The target is the tail sheath protein C-terminal domain-containing protein of Enterocloster clostridioformis.

Target sequence: MEGVDLYQDDIRSTYEDSYVGKVINDYDNKQAFIAAIRAYQKALQGDVLDRSYDNTAQIDLDAQRAFLEGKGIDTSAMDDMAIAQANTGAKVFAGSNVKFVDAMEDLNLVCNM

Starting minibinder: DDEDEYIEKIEEKLKKILSSTFKEIFKENGFVEIEEMDVSVRVTPDDDGNLLASYKITATLKQ

Modelled complex:
């Protein structure tokens, strides 16, 4: 703890955040979005998703690169963390890879067995 | 052929299910500021005939 400066910024920021009330699309917000996806996948493991497979969800780095390149930003020197932390405006890009259990009856129900 | 049509039907149905399910999940988890959500799905059989899925979600936040 090293100073009075942090308290001044804290007080002002608290008022402005309460007054504005906008959703901020920073890295932490994107990770919260990803966490909601991961929680849903965890609830599906065993019944729908194969529990032994590494069912994943993450920020879609390819989509974030494409977004940045579309705005004229050269991403060739950016590592994966820089891409993940990049400003993507109002867009959140997520990707997932999963494996379904052998008994795919829930999916077959939607295919009109 | 028939296998390709079967996979496409699974992809279309999964896209609809995931779109509605994630919209509801995010709303229940406090992401009420999502204006639009697109889901794309690709399903690929593995060597044993089990189904692997990749899905991508693009959410547009209300600004």
């Amino acid at each position: 703890m090293e100073g009075v400066d942090l308290y001044q910024d804290d007080i002002r920021s608290t008022y402005e955040d309460s007054y504005v009330g906008k959703v901020i699309n920073d890295y932490d917000n994107k990770q919260a979005f990803i966490a909601a996806i991961r929680a849903y996948q965890k609830a599906l493991q065993g019944d729908v998703l194969d529990r032994s497979y590494d069912n994943t969800a993450q920020i879609d780095l390819d989509a974030q690169r494409a977004f940045l390149e579309g705005k004229g930003i050269d991403t060739s020197a950016m590592d994966d963390m820089a891409i993940a932390q990049a400003n993507t405006g109002a867009k959140v890009f997520a990707g997932s890879n999963v494996k379904f259990v052998d008994a795919m009856e829930d999916l077959n129900l939607v295919c009109n067995m | 052929d028939d296998e390709d049509e079967y996979i496409e039907k699974i992809e279309e149905k999964l896209k609809k299910i995931l779109s509605s399910t994630f919209k509801e999940i995010f709303k229940e988890n406090g992401f009420v500021e999502i204006e639009e959500m697109d889901v794309s799905v690709r399903v690929t059989p593995d060597d044993d005939g089990n189904l692997l899925a990749s899905y991508k979600i693009t959410a547009t936040l209300k600004q």

All structures and outcomes here are computed predictions, and none rests on a binding measurement.

Do Lys9 to His and Ile57 to Lys strengthen the binder's hold on the target?

Prediction: No, binding gets far weaker. Ile57, on the binder's second strand, packs against target Phe33 and Ile37 and pairs its backbone with Ala94, while helical Lys9 has no steady contact. The variant cannot be placed on the target with confidence. A charge in that hydrophobic patch is the likely cause, though neither mutation is tested alone.

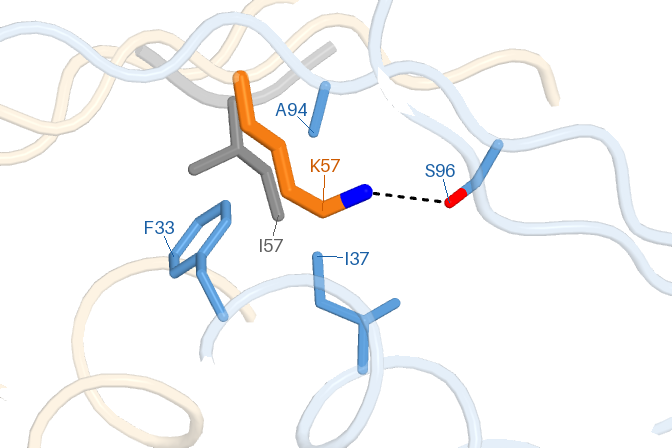
Binder Ile57 to Lys near target Phe33, Ile37 and Ala94, with the old side chain gray, the new one orange and target residues blue. Dashes in these pictures mark polar contacts in a single prediction; the text goes by what most predictions agree on, which may be fewer bonds.

How does a candidate with Lys13 to Val and Glu33 to Met compare with the running best?

Prediction: It probably matches it. In the binder's helix, Lys13 grazes target Cys111 and Asn112, and valine merely grazes Leu107 and Val110 instead. Loop position 33 loses its contact with target Val23, apparently at little cost.

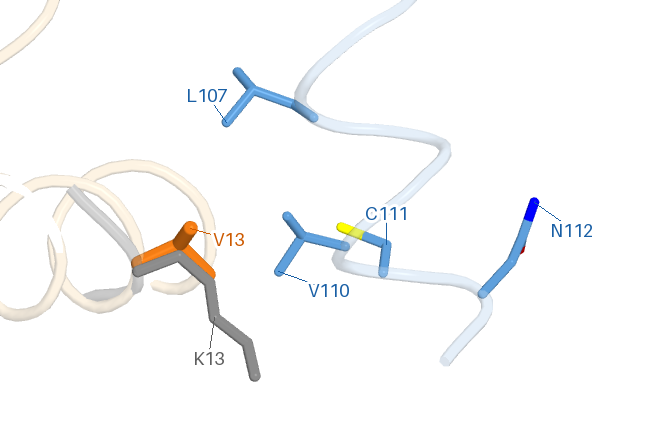
Lys13 to Val beside target Leu107, Val110, Cys111 and Asn112.

Might a variant with Tyr6 to Gly and Glu33 to Val bind more poorly?

Prediction: No, binding should be similar. Neither tyrosine nor glycine at helix position 6 touches the target steadily. The contact from position 33 to target Val23 again proves dispensable. The starting design remains the running best.

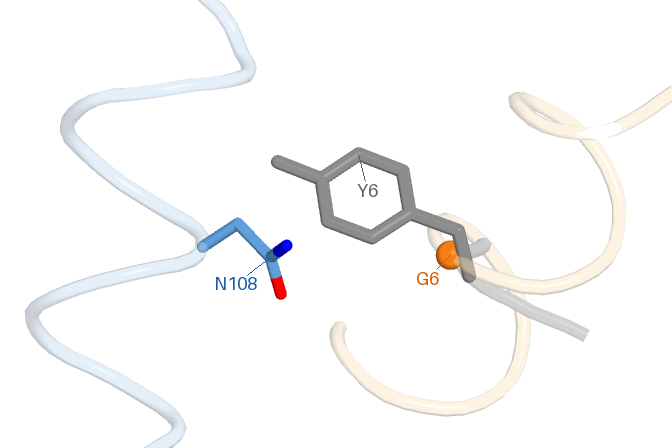
Tyr6 to Gly near target Asn108.

Is binding worse or better with Leu61 to Val?

Prediction: Better, and the mutation is kept. At the end of the second strand, valine retains the backbone hydrogen bond to target Ala90 and the packing on Asn25 and Ala90, but gives up Val23 and Val92. The contacts do not explain the gain, although beta-branched side chains generally suit strands.

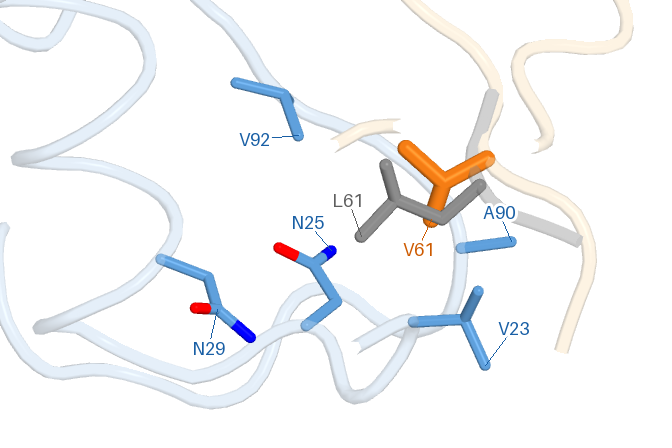
Leu61 to Val among target Val23, Asn25, Ala90 and Val92.

Do Phe31 to Arg and Val61 to Lys tighten binding?

Prediction: No, it stays roughly where it was. Loop residue Phe31 rests on target Phe33, whereas arginine only brushes Asp28, Asn29 and Ala32. Lys61 keeps the backbone bond to target Ala90 and forms a salt bridge with Asp26. Gains and losses may cancel, and Val61 stays.

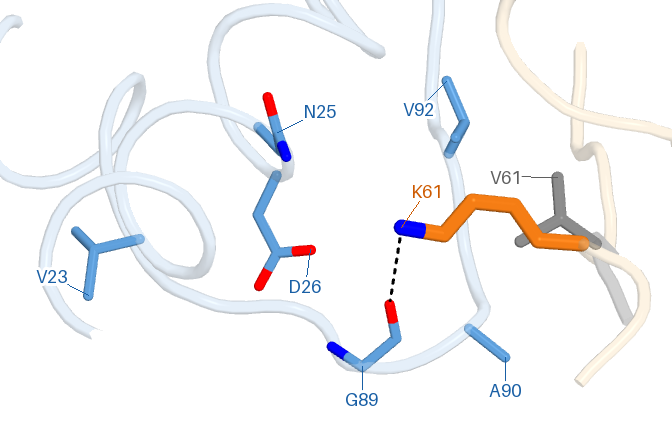
Val61 to Lys near target Asn25, Asp26, Ala90 and Val92.

How does a candidate with Val32 to Ser and Leu51 to Glu fare against the running best?

Prediction: It probably underperforms. Loop position 32 has no steady contact either way. On the second strand, Glu51 preserves the backbone bond to target Phe100 but loses leucine's packing on Ala103. An acid may be unwelcome so near target Asp102, though the serine could also contribute.

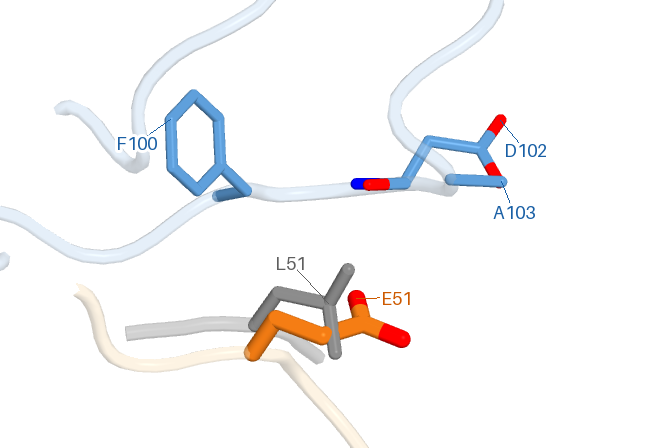
Leu51 to Glu beside target Phe100, Asp102 and Ala103.

Would Pro45 to Arg with Thr58 to Ile be expected to weaken binding?

Prediction: No, this candidate should bind better, and both mutations carry forward. Position 58, on the second strand, lies against target Phe93 before and after, and isoleucine plausibly gives that ring a more hydrophobic partner. Position 45 makes no steady target contact, but removing proline could help the first strand form. The credit cannot be divided.

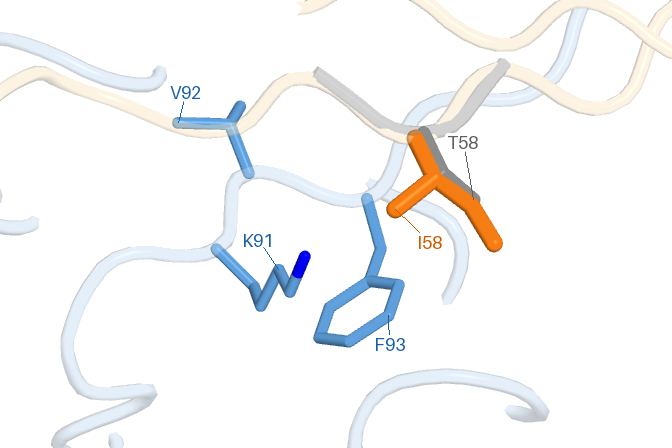
Thr58 to Ile next to target Lys91, Val92 and Phe93.

Does binding come out worse or better with Tyr6 to Ile and Ile25 to Tyr?

Prediction: Much worse. Ile25, in the binder's helix, sits against target Ala36 and Tyr40, and tyrosine keeps only Ala36. Position 6 loses just a glancing touch on target Leu107 and has already tolerated glycine, so a poor fit of the ring at 25 is the likelier cause.

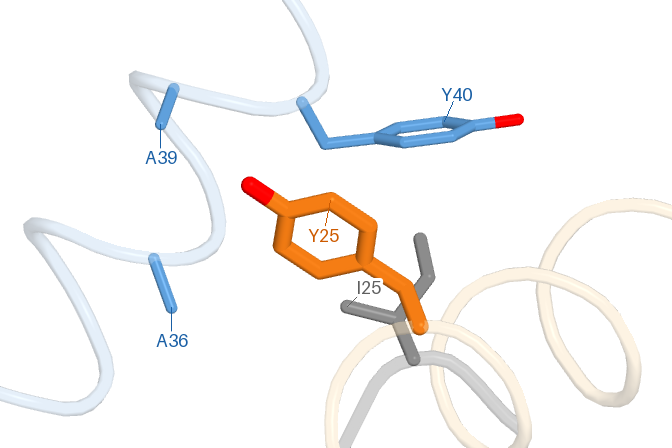
Ile25 to Tyr facing target Ala36, Ala39 and Tyr40.

Do Glu24 to Arg and Ala59 to Val give the binder a firmer grip?

Prediction: Yes, binding strengthens, and both join the running best. On the second strand, Val59 keeps alanine's contact with target Phe33 and its backbone bond to Val92, and now packs against Val92 too. Binder Ile25 also reaches target Phe33. Fuller hydrophobic packing is a plausible reason, though helical Arg24, without steady target contact, arrives alongside.

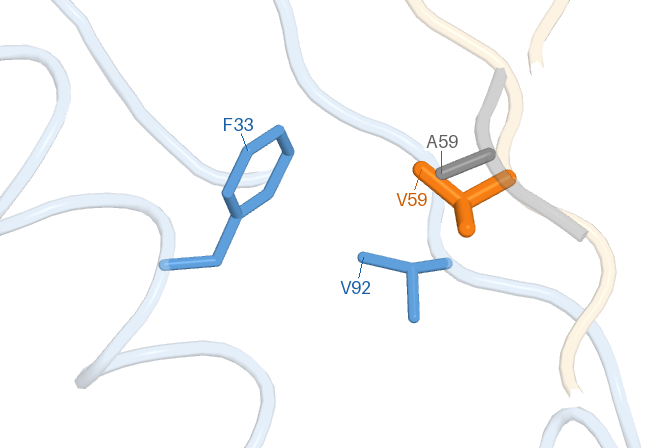
Ala59 to Val against target Phe33 and Val92.

Where does a candidate with Asp1 to Ser and Val32 to Ala stand relative to the running best?

Prediction: It probably outperforms it, so both are adopted. The binder's first residue makes no steady contact in either form. Val32 by now touches target Val23 and Ile24; alanine keeps only Val23, while neighboring Phe31 gains target Asn25. The loop may settle more comfortably, but the contacts offer no clear explanation.

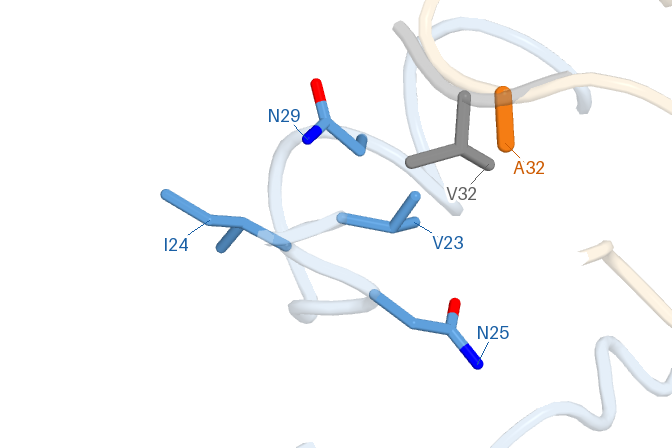
Val32 to Ala near target Val23, Ile24 and Asn25.

Might Gly49 to Met with Thr60 to Tyr lead to poorer binding?

Prediction: No, it should be similar, and neither is kept. Both lie on the second strand. Met49 adds only a faint touch on target Ala103. Tyr60 replaces threonine's hydrogen bond to target Lys91 with packing on that residue, seemingly an even trade.

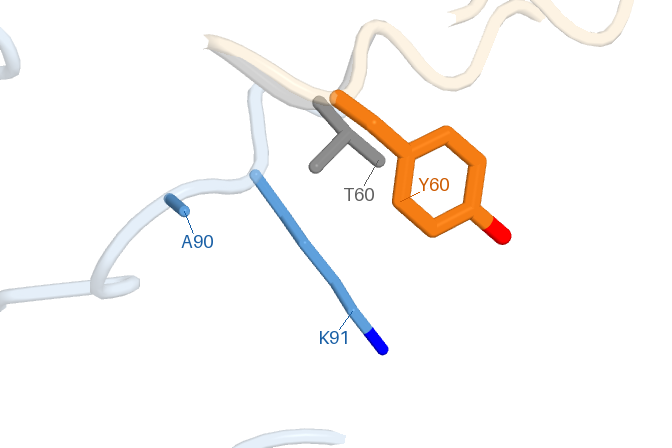
Thr60 to Tyr beside target Ala90 and Lys91.

Is binding worse or better with Lys62 to Leu?

Prediction: Neither, so Lys62 stays. In the binder's tail, both side chains only skim target Val23, which probably leaves leucine little surface to bury.

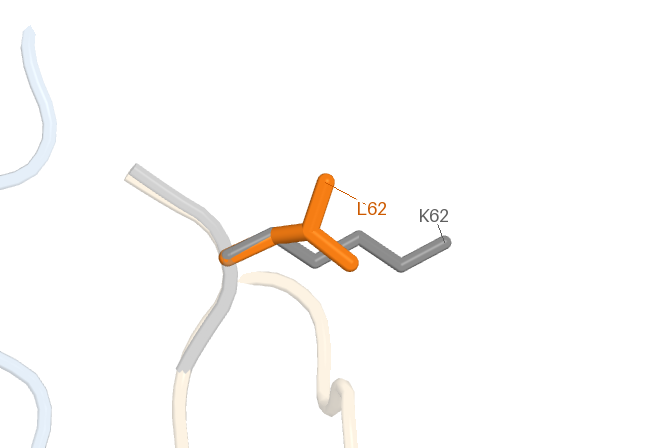
Lys62 to Leu, with no target residue close enough to be drawn.

Do Ile25 to Met and Asp46 to Ser strengthen binding?

Prediction: No, it gets weaker. Met25 still meets target Ala36 and Tyr40 but exchanges Phe33 for Ile37. On the first strand, Ser46 loses aspartate's salt bridge to target Lys99, although binder Asp48 takes up that partner. Either the more flexible side chain at 25 or the removed charge could be responsible.

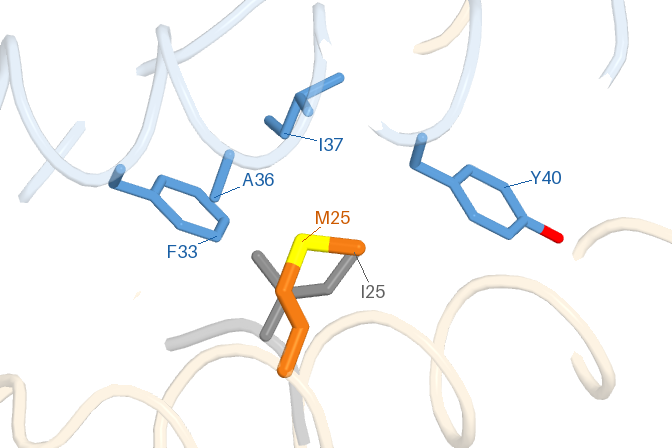
Ile25 to Met among target Phe33, Ala36, Ile37 and Tyr40.

How does a candidate with Thr60 to Phe and Val61 to Ile measure up to the running best?

Prediction: It probably matches it, and is set aside. Phe60, like tyrosine earlier, swaps the hydrogen bond to target Lys91 for packing. Ile61 holds target Ala90 as valine does and also touches Asn25, with no evident net benefit.

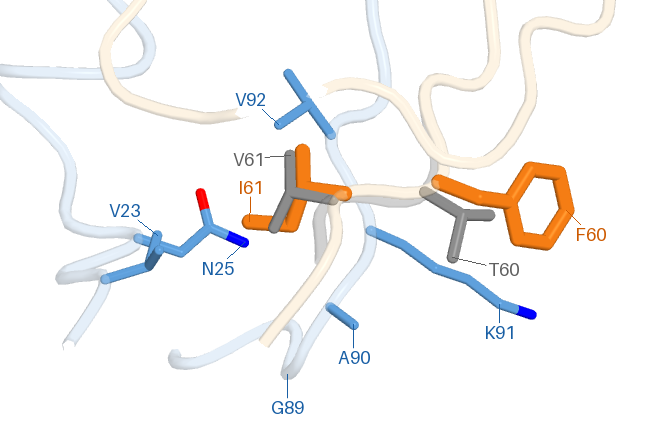
Thr60 to Phe and Val61 to Ile near target Asn25, Ala90 and Lys91.

Should a variant with Phe22 to Met and Phe31 to Asn bind less well?

Prediction: No, binding should be comparable. In the helix, Phe22 touches target Ile37, and methionine extends to Phe33 and Tyr40 as well. Asn31 gives up the loop's packing on target Asn25 and Asn29. Neither ring appears essential, but the running best keeps both.

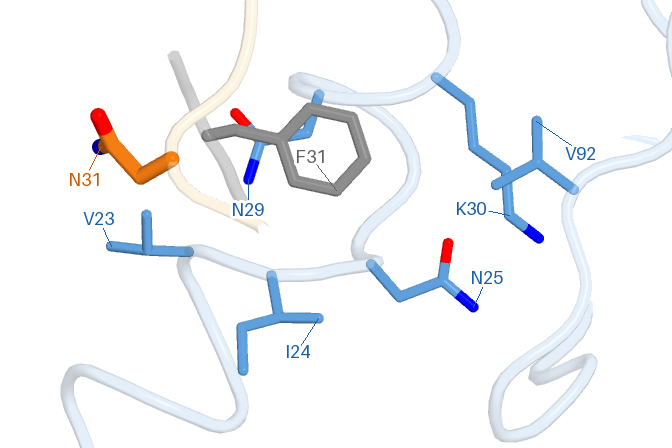
Phe31 to Asn near target Val23, Asn25 and Asn29.

Is binding worse or better when Phe31 to Asn is paired with Thr60 to Met?

Prediction: Neither; it is essentially unchanged. Asn31 again loses the ring's packing, but this time its backbone hydrogen-bonds to target Asn29. Met60 leans on target Lys91 in place of threonine's hydrogen bond, another sign that this position is permissive.

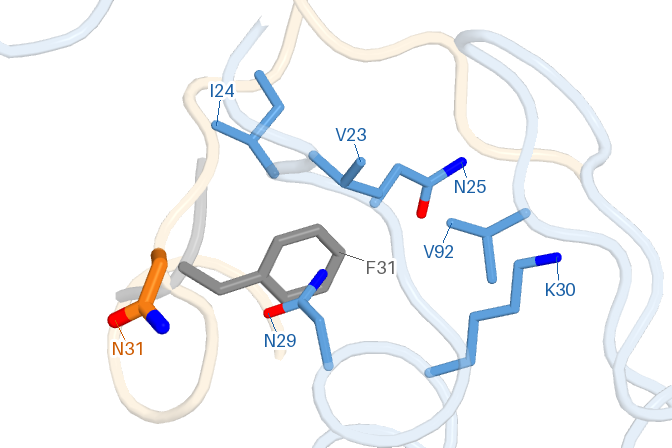
Phe31 to Asn beside target Asn25, Asn29 and Lys30.

The best design overall carries Asp1 to Ser, Glu24 to Arg, Val32 to Ala, Pro45 to Arg, Thr58 to Ile, Ala59 to Val and Leu61 to Val. It is predicted to bind far better than the start, with a confidently modelled interface.

Final sequence: SDEDEYIEKIEEKLKKILSSTFKRIFKENGFAEIEEMDVSVRVTRDDDGNLLASYKIIVTVKQ

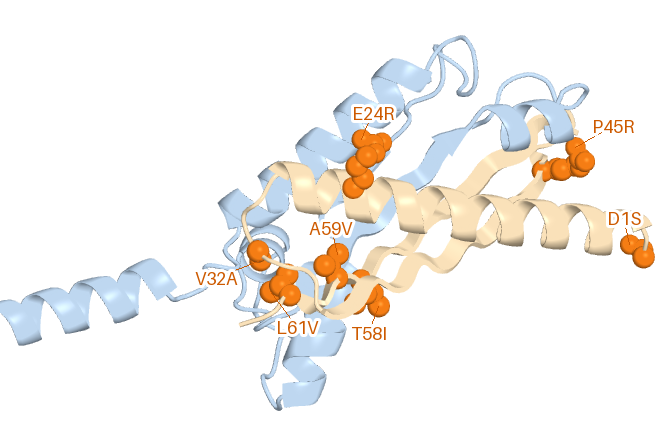
The whole final complex, with the target pale blue, the binder pale orange and side chains that differ from the start as orange spheres.

The predictions favor a binder strand whose alternating residues, from 51 to 61, pair their backbones with the target from Phe100 to Ala90. Along it, they favor hydrophobic, beta-branched side chains: Ile57 and Val59 against target Phe33, Ile58 on Phe93, and Val61 at Ala90. Only Val61's benefit is shown in isolation.

The binder's helix completes the hydrophobic surface, with Leu14 and Ile17 meeting target Phe100, Val110 and Met113, and Ile25 fitting against Phe33, Ala36 and Tyr40. Leu51 and the salt bridge from Asp46 to target Lys99 seem worth preserving, while binder positions 31, 33, 60 and 62 tolerate the substitutions tried. Judging from paired mutations, the models disfavor lysine at 57, glutamate at 51, and tyrosine or possibly methionine at 25.